The target is the UPF0122 protein H8S62_02485, from Eubacteriales.

Target sequence: MKNQAFRMALLFDFYGDMLTDRQKEFFDLYYNEDLSLSEIAENYGITRQGVRDVIVRAEGIMQELEDKTGIIRRFQRMQEQFSDIERAADGILAINSEHSYDSDIETLATEIKDAVSLMKQE

Starting binder: QNEEAEERLKELNEALEFLQRIAEEAREEEEEYEEEGDSEDAEEKLESLEDRHAKFIRNFKALYDREFLYELLSAIAKAQ

A model of the two together, with the target as the first chain:
């Protein structure tokens, strides 16, 4: 049951900037600030159903954005690819330390890990 | 392969067209809302929305290009 709320927050993190200001405000207040529909409605002088309609529209837009662009899926795939490269570099370090140690190999493999670590923070 | 490159380009163009349509719809909705209210900052809100959408689209293009490069690097790493 909480999987839907987590999914909506993830969509908002990636797609919130594509929403109108009103959609962003209501979505953020409802899902991130935990205000009730009634509290938002009172603050903005509109009906509870009016607030709900804005939030539902925002949810639909963000889901369609992921369906059409796949930015979240692509980001997750890239993180998996970074992990693959890190694992290979760790394997090189392990082999190097267990056999004929070469400090140049250690340096190069460590540089690869450092470069990938920076790419994961972007 | 030329066929795979053509498929990626078509996919990118379709996504960009969709993003432009969403941006246009959001702008139209914001314009209608601001017309109903008395807003001295209506022009600033529309410019901010347009700036966010332009930045989003630029970042999507950059992500698409970087994904291809990272797929190549990952394939090379697995071939070791």
């Amino acid at each position: 049951m909480k999987n839907q709320a987590f999914r909506m927050a993830l969509l908002f993190d990636f797609y919130g900037d594509m929403l109108t200001d009103r959609q962003k405000e209501f979505f953020d207040l409802y899902y991130n600030e935990d205000l009730s529909l009634s509290e938002i409605a009172e603050n903005y002088g509109i009906t509870r159903q009016g607030v709900r309609d804005v939030i539902v529209r925002a949810e639909g837009i963000m889901q369609e954005l992921e369906d059409k662009t796949g930015i979240i899926r692509r980001f997750q795939r890239m993180q998996e690819q970074f992990s693959d490269i890190e694992r290979a570099a760790d394997g090189i370090l392990a082999i190097n330390s267990e056999h004929s140690y070469d400090s140049d190999i250690e340096t190069l493999a460590t540089e690869i890990k450092d470069a990938v670590s920076l790419m994961k923070q972007e | 392969q030329n066929e795979e490159a053509e498929e990626r380009l078509k996919e990118l163009n379709e996504a960009l067209e969709f993003l432009q349509r969403i941006a246009e719809e959001a702008r139209e909705e914001e314009e209608e809302y601001e017309e109903e209210g008395d807003s001295e900052d209506a022009e600033e809100k529309l410019e901010s929305l347009e700036d966010r959408h332009a930045k989003f689209i630029r970042n999507f293009k950059a992500l698409y290009d970087r994904e291809f490069l990272y797929e190549l690097l990952s394939a090379i790493a697995k071939a070791q």

Every structure and every effect on binding here is a computed prediction, presumably a reasonable guess, and none has been measured.

## Mutant 1: positions 45 and 64

We begin with p.Lys45Arg + p.Tyr64His, and predicted binding is essentially unchanged. Both swaps are in the binder's second helix. Lys45 only grazes the target's Asp21, whereas arginine rests against it. Meanwhile Tyr64 lies against the target's Arg74, which the smaller histidine hardly reaches. We keep the starting design as the parent, the best design so far.

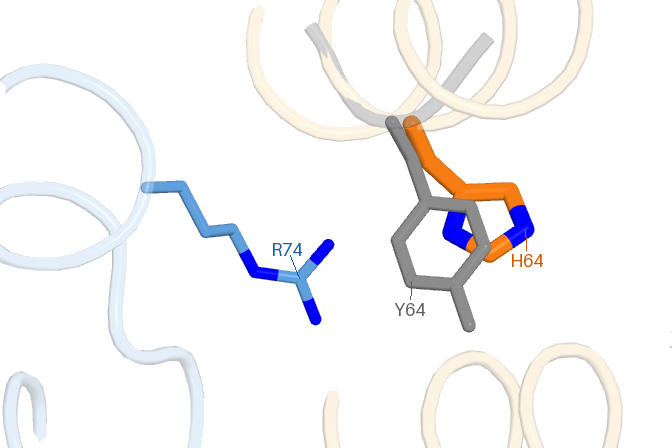
Here is p.Tyr64His beside the target's Arg74, with the old side chain in gray, the new one in orange and the target in blue. Here and below, any dashes link polar atoms that lie close in one sampled model; the text goes by what most predictions agree on, which may be fewer bonds.

## Mutant 2: position 64

With p.Tyr64His alone, predicted affinity again holds level. The contact with the target's Arg74 fades, and the binder's Glu67 comes away from the target's Met78. So the tyrosine seems dispensable, and the arginine in the previous mutant was apparently not masking a loss. The parent stays.

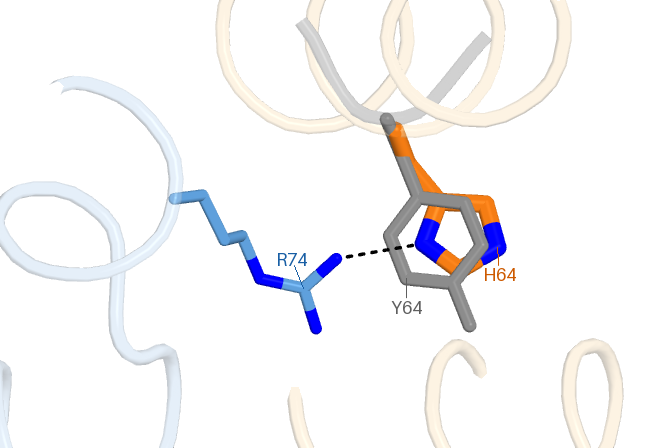
The swap p.Tyr64His is shown with the target's Arg74.

## Mutant 3: positions 18 and 52

Next is p.Phe18Lys + p.Arg52Met, a large predicted loss. The mutant cannot be placed reliably on the target, so we reason from the parent. There Phe18, in the first helix, leans on the target's Glu64, Leu65 and Lys68. Arg52, in the second, hydrogen-bonds to the backbone of the target's Asp17 and Leu19 and forms a salt bridge with Asp21. Lysine puts a charge where a hydrophobic ring was, and methionine cannot make arginine's polar bonds. Either could be responsible, and we keep neither.

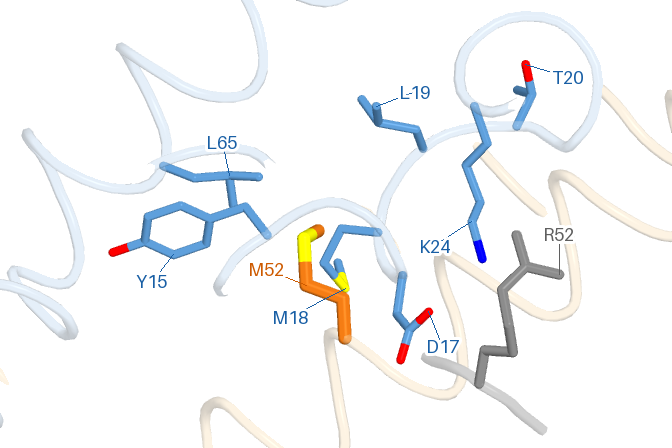
The swap p.Arg52Met is laid onto the parent's pose near the target's Asp17, Met18, Leu19 and Lys24.

## Mutant 4: positions 22 and 23

For p.Ile22Val + p.Ala23Tyr, in the first helix, the score is about level with the parent's. Ile22 sits against the target's Met18 and Leu65, and the shorter valine only brushes these and Ile61. Ala23 just reaches Met18, while tyrosine finds no lasting partner. Looser packing here seems tolerable, but we carry nothing forward.

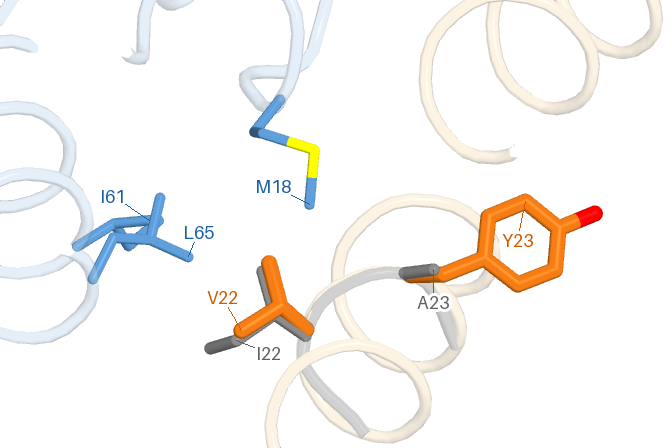
The swaps p.Ile22Val + p.Ala23Tyr appear with the target's Met18, Ile61 and Leu65.

## Mutant 5: positions 15 and 56

With p.Ala15Glu + p.Phe56Arg, predicted affinity falls sharply, and no dependable binding arrangement emerges. In the parent, Ala15 of the first helix lightly touches the target's Lys68 and Thr69. Phe56 of the second nestles against the target's Tyr15, Met18 and Ile71. Burying a charged arginine in that hydrophobic patch is the likelier problem, though the pair does not let us separate the swaps. Both are dropped.

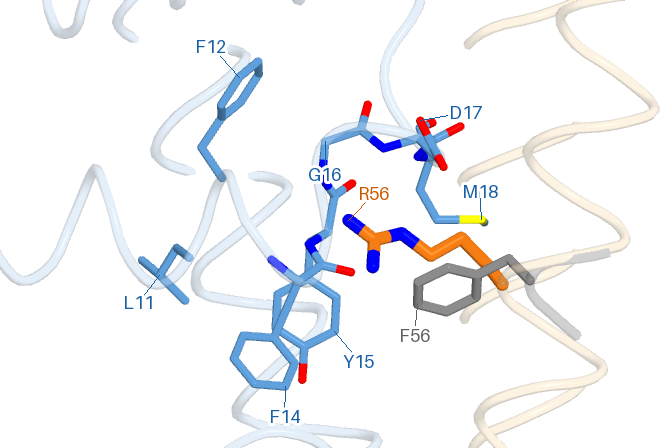
The swap p.Phe56Arg is overlaid on the parent's pose near the target's Phe14, Tyr15 and Met18.

## Mutant 6: position 60

The swap p.Phe60Tyr makes no real difference to predicted binding. Either ring, projecting from the second helix, rests on the target's Thr69 and Ile71, although in the mutant the binder's Glu67 slips off the target's Met78. There seems to be room for the hydroxyl but no reward for it, so Phe60 remains.

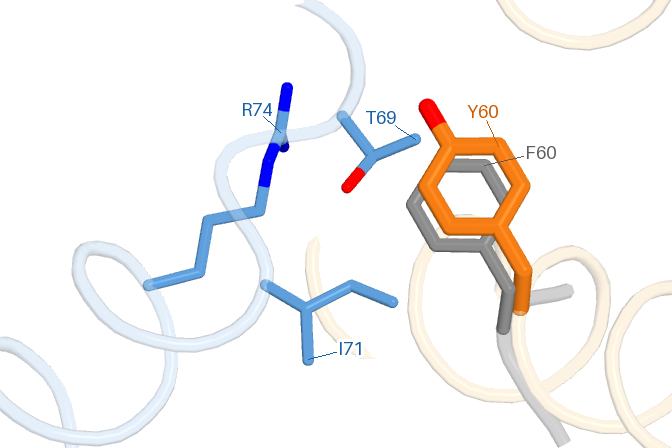
The swap p.Phe60Tyr is drawn with the target's Thr69, Ile71 and Arg74.

## Mutant 7: position 53

Now take p.His53Asp: predicted binding is far weaker, and the complex can no longer be modelled with confidence. His53, in the second helix, both packs against the target's Met18 and hydrogen-bonds to its backbone. Aspartate has no ring, cannot normally donate a hydrogen bond, and brings negative charge near the target's Asp17. Any of these may contribute, but this time a single swap accounts for the loss. We keep His53.

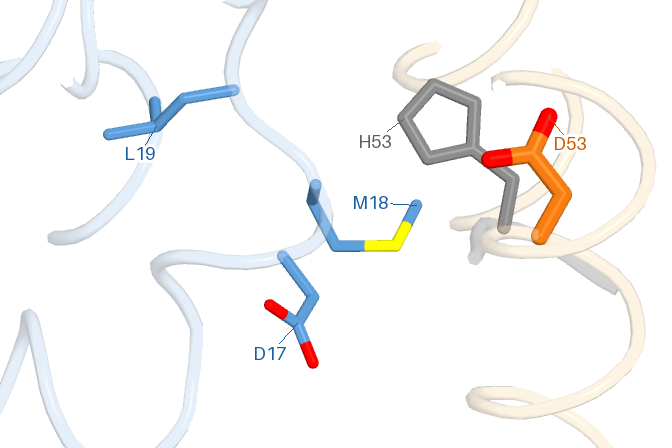
The swap p.His53Asp is shown by the target's Asp17, Met18 and Leu19.

## Mutant 8: position 26

With p.Ala26Gln, predicted affinity rises. Alanine, in the first helix, scarcely reaches the target's Met18 and Thr20. Glutamine extends far enough to hydrogen-bond to the Met18 backbone and to the target's Gln23, while lying against Thr20 and Ile61. Its amide can both donate and accept hydrogen bonds, which plausibly suits this underfilled site beside a short target loop. This mutant becomes the parent.

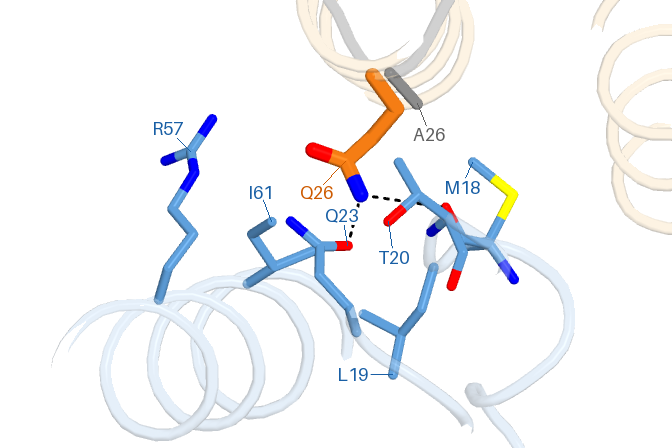
The swap p.Ala26Gln appears among the target's Met18, Thr20, Gln23 and Ile61.

## Mutant 9: positions 71 and 76

The pair p.Glu71Gln + p.Ile76Ala gives neither a predicted gain nor a loss. Both lie late in the second helix. Neutralizing Glu71 removes its salt bridge to the target's Arg77, and position 76 has no consistent target contact with either residue. That bridge probably contributes little, as is common for exposed ones. The parent stands.

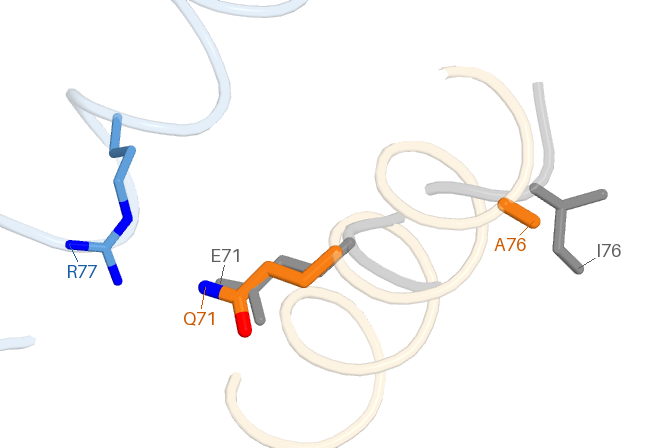
The swaps p.Glu71Gln + p.Ile76Ala are pictured with the target's Arg77.

## Mutant 10: positions 15 and 67

After p.Ala15Asp + p.Glu67Asp, predicted affinity stays about where it was. Asp15 goes beyond alanine's light touch, forming salt bridges with the target's Lys68 and Arg74 and resting on Thr69. In the second helix, however, shortening Glu67 gives up its bridges to the target's Arg74 and Arg77. The effects may cancel, and we keep neither swap. An acid can evidently fit at 15, which strengthens our suspicion of p.Phe56Arg earlier.

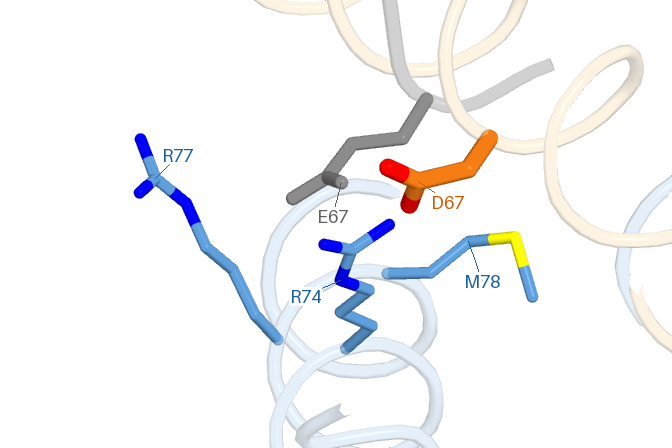
The swap p.Glu67Asp is shown with the target's Arg74, Arg77 and Met78.

## Mutant 11: positions 63 and 66

By the score, p.Leu63Phe + p.Arg66Lys, both in the second helix, is on a par with the parent. Leu63 contacts the target's Ile71 and Met78, and the larger ring also reaches Arg74 and Phe75. Lysine preserves Arg66's salt bridge to the target's Glu122. Elsewhere, the binder's Arg52 loses its hydrogen bond to the target's Asp17 backbone. The broader packing brings no net benefit, so the parent remains.

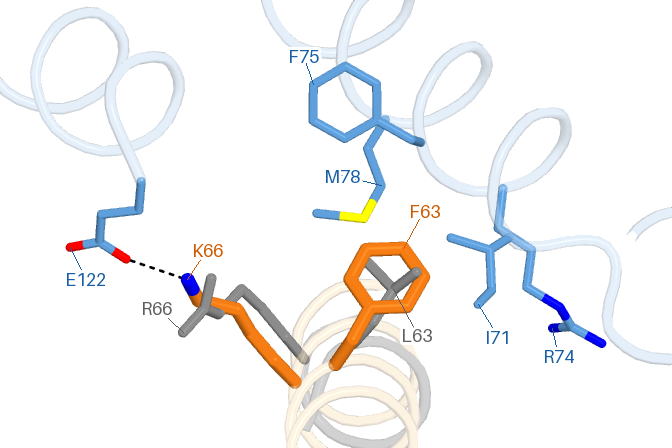
The swaps p.Leu63Phe + p.Arg66Lys are drawn with the target's Ile71, Phe75, Met78 and Glu122.

## Mutant 12: position 64

We return to p.Tyr64His, now alongside Gln26, and predicted binding is much the same. This time histidine hydrogen-bonds to the target's Arg74, replacing tyrosine's packing. The position seems indifferent to which ring it carries, and Tyr64 stays.

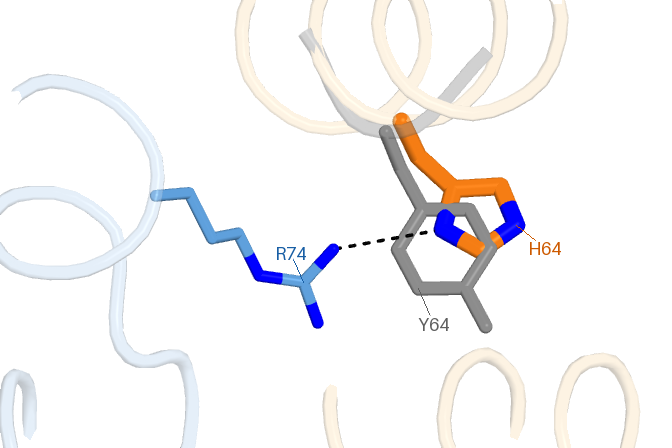
The swap p.Tyr64His appears next to the target's Arg74.

## Mutant 13: positions 30 and 67

Predicted affinity for p.Glu30Leu + p.Glu67His hardly moves. Position 30, in the first helix, only skims the target's Thr20, whether acidic or hydrophobic. His67 gives up glutamate's salt bridges to the target's Arg74 and Arg77, but still lies against Arg74 and hydrogen-bonds to it. A negative charge therefore seems optional at 67. Neither swap is retained.

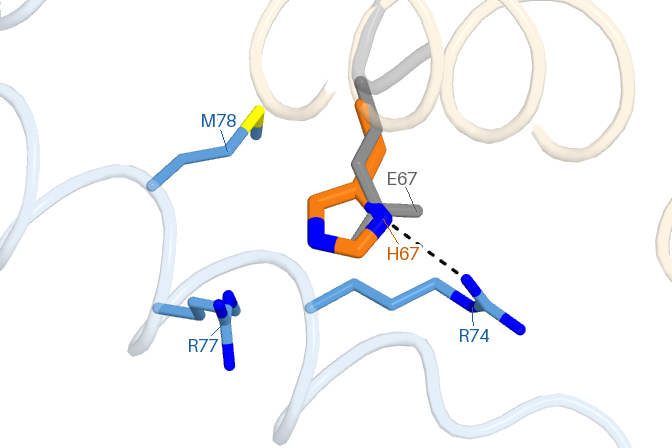
The swap p.Glu67His is shown near the target's Arg74, Arg77 and Met78.

## Mutant 14: position 26

The swap p.Gln26Tyr is a predicted loss. Tyrosine keeps a hydrogen bond to the target's Gln23 and leans on Leu19, but forfeits the Met18 backbone bond and the packing against Thr20 and Ile61. Binder neighbors are disturbed too: Ile22 leaves the target's Met18, Glu25 its Arg57, and Glu29 its Gln23. Alanine seems too short for this site and tyrosine too bulky, so we keep glutamine.

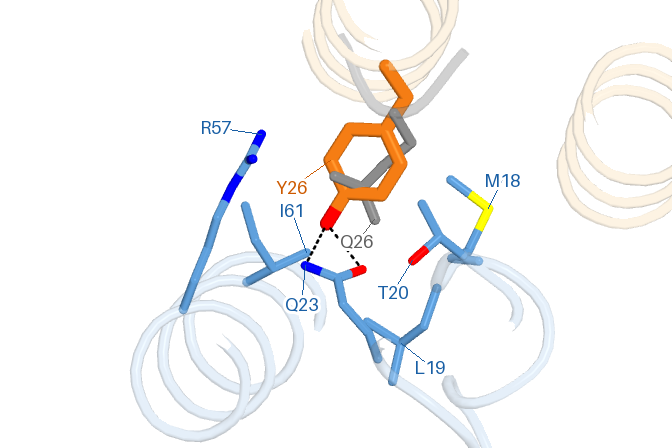
The swap p.Gln26Tyr is drawn among the target's Met18, Leu19, Thr20, Gln23 and Ile61.

## Mutant 15: positions 29 and 56

With p.Glu29Gln + p.Phe56Ala, predicted binding is much weaker. Glu29, in the first helix, hydrogen-bonds to the target's Gln23 and pairs with Arg57, whereas glutamine only brushes them. The binder's Glu25 also loses its bridge to Arg57. Ala56 still touches the target's Met18 but cannot reach Tyr15 or Ile71, probably leaving a hollow. Both mutants lacking Phe56 fare badly, which suggests the ring matters, although each carries another swap. The parent stays.

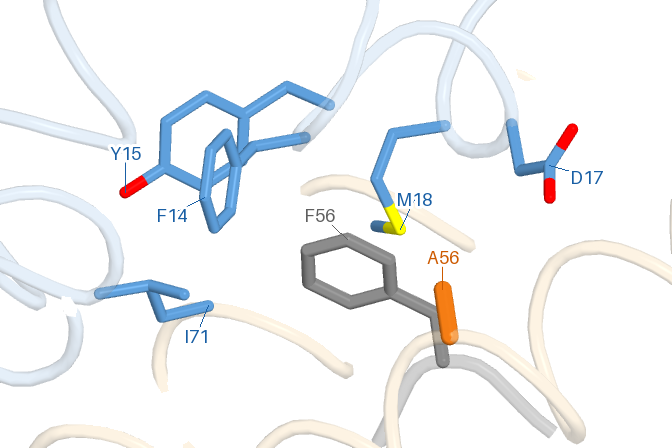
The swap p.Phe56Ala appears with the target's Tyr15, Met18 and Ile71.

## Mutant 16: position 19

For p.Leu19Phe, predicted affinity falls steeply. Leu19, in the first helix, rests on the target's Thr69. Phenylalanine keeps that contact and adds Leu65, but the binder's Phe60 loses its own hold on Thr69. The ring may crowd a snug site, though the contacts alone hardly explain so large a fall. We keep Leu19.

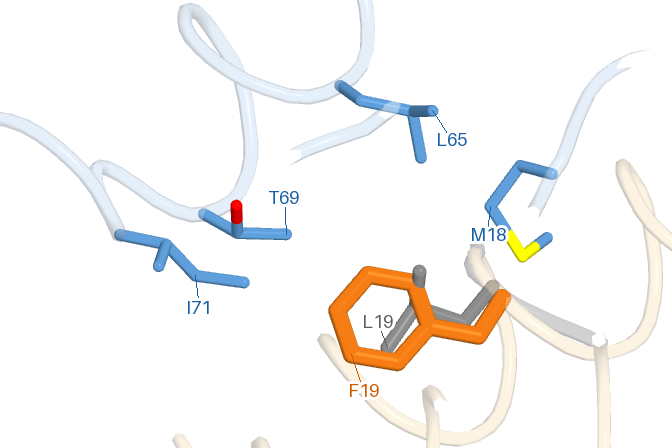
The swap p.Leu19Phe is shown with the target's Met18, Leu65, Thr69 and Ile71.

## Mutant 17: positions 67 and 70

The pair p.Glu67Asp + p.Tyr70Leu, in the second helix, is superior by the score. Here Asp67 keeps the salt bridges to the target's Arg74 and Arg77 and adds contact with Met78. Leu70 retains tyrosine's packing against the target's Met78 and Phe82 but lets go of Met119. The binder's Glu11 also gains a bridge to Arg74.

Smaller side chains may let the helices settle together more comfortably. Still, Asp67 brought no gain when paired with Asp15, and Leu70 is untested alone, so the credit belongs to the pair. This is our new parent.

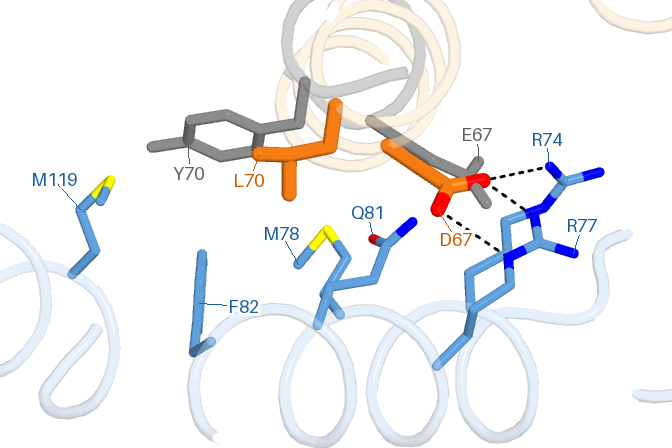
The swaps p.Glu67Asp + p.Tyr70Leu are drawn with the target's Arg74, Arg77, Met78, Phe82 and Met119.

## Mutant 18: position 66

With p.Arg66Tyr, predicted binding is weaker. Arg66 lies along the target's Met78 and forms a salt bridge with Glu122, its last residue. Tyrosine keeps Met78 and reaches Phe82, but abandons Glu122. Since lysine preserved the bridge earlier with no overall loss, positive charge is probably what counts here. Arg66 stays.

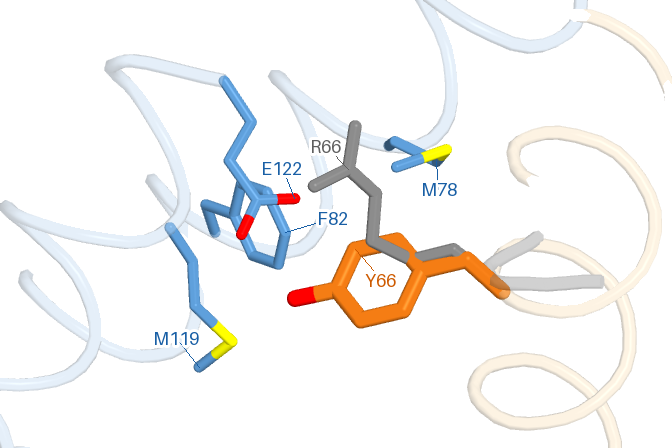
The swap p.Arg66Tyr appears with the target's Met78, Phe82, Met119 and Glu122.

## Mutant 19: positions 62 and 63

The pair p.Ala62Lys + p.Leu63Phe leaves predicted affinity about the same. Position 62, in the second helix, makes no lasting target contact either way. Phe63 again adds the target's Arg74 and Phe75 to leucine's partners. The binder's Ser74 picks up the target's Gln81, while Arg66 loses Met78. With no net advantage, we keep the parent.

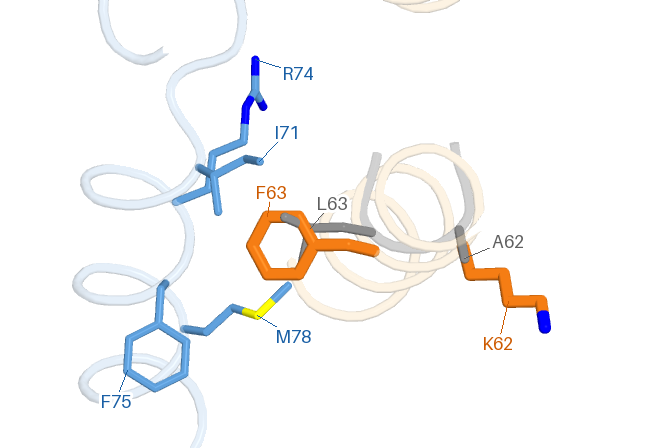
The swaps p.Ala62Lys + p.Leu63Phe are shown with the target's Ile71, Arg74, Phe75 and Met78.

## What this target wants

The best design overall is mutant 17, carrying p.Ala26Gln + p.Glu67Asp + p.Tyr70Leu. Its interface is modelled with confidence, and its predicted binding is far stronger than the starting design's.

Final binder: QNEEAEERLKELNEALEFLQRIAEEQREEEEEYEEEGDSEDAEEKLESLEDRHAKFIRNFKALYDRDFLLELLSAIAKAQ

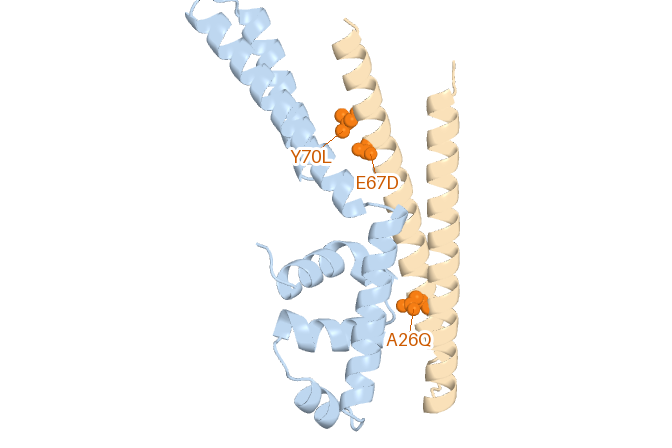
The whole final complex has the target in pale blue, the binder in pale orange and the side chains changed from the start as orange spheres.

Around the target's Met18 and the loop after it, the predictions favor well-fitted hydrogen bonders: His53 and Gln26 on the binder, each supported by single swaps, and probably Arg52. Beside these, they favor hydrophobic cover for the target's Tyr15, Met18, Leu65, Thr69 and Ile71. The binder supplies Leu19, an aromatic ring at 60, and Phe18 and Phe56, although the evidence for those last two comes only from paired swaps.

Farther along, the predictions favor Asp67 together with Leu70, facing the target's Arg74, Arg77, Met78 and Phe82, and a positive side chain at 66 for its Glu122. The binder's Glu25 and Glu29 complement the target's Arg57, though their separate worth is untested. Binder positions 63 and 64 tolerate the alternatives tried.

The predictions argue against an acid at 53, bulky rings at 19 or 26, tyrosine at 66, and probably a charged or tiny residue at 56. They favor side chains that fit without displacing their neighbors, since extra contact alone does not reliably raise predicted affinity.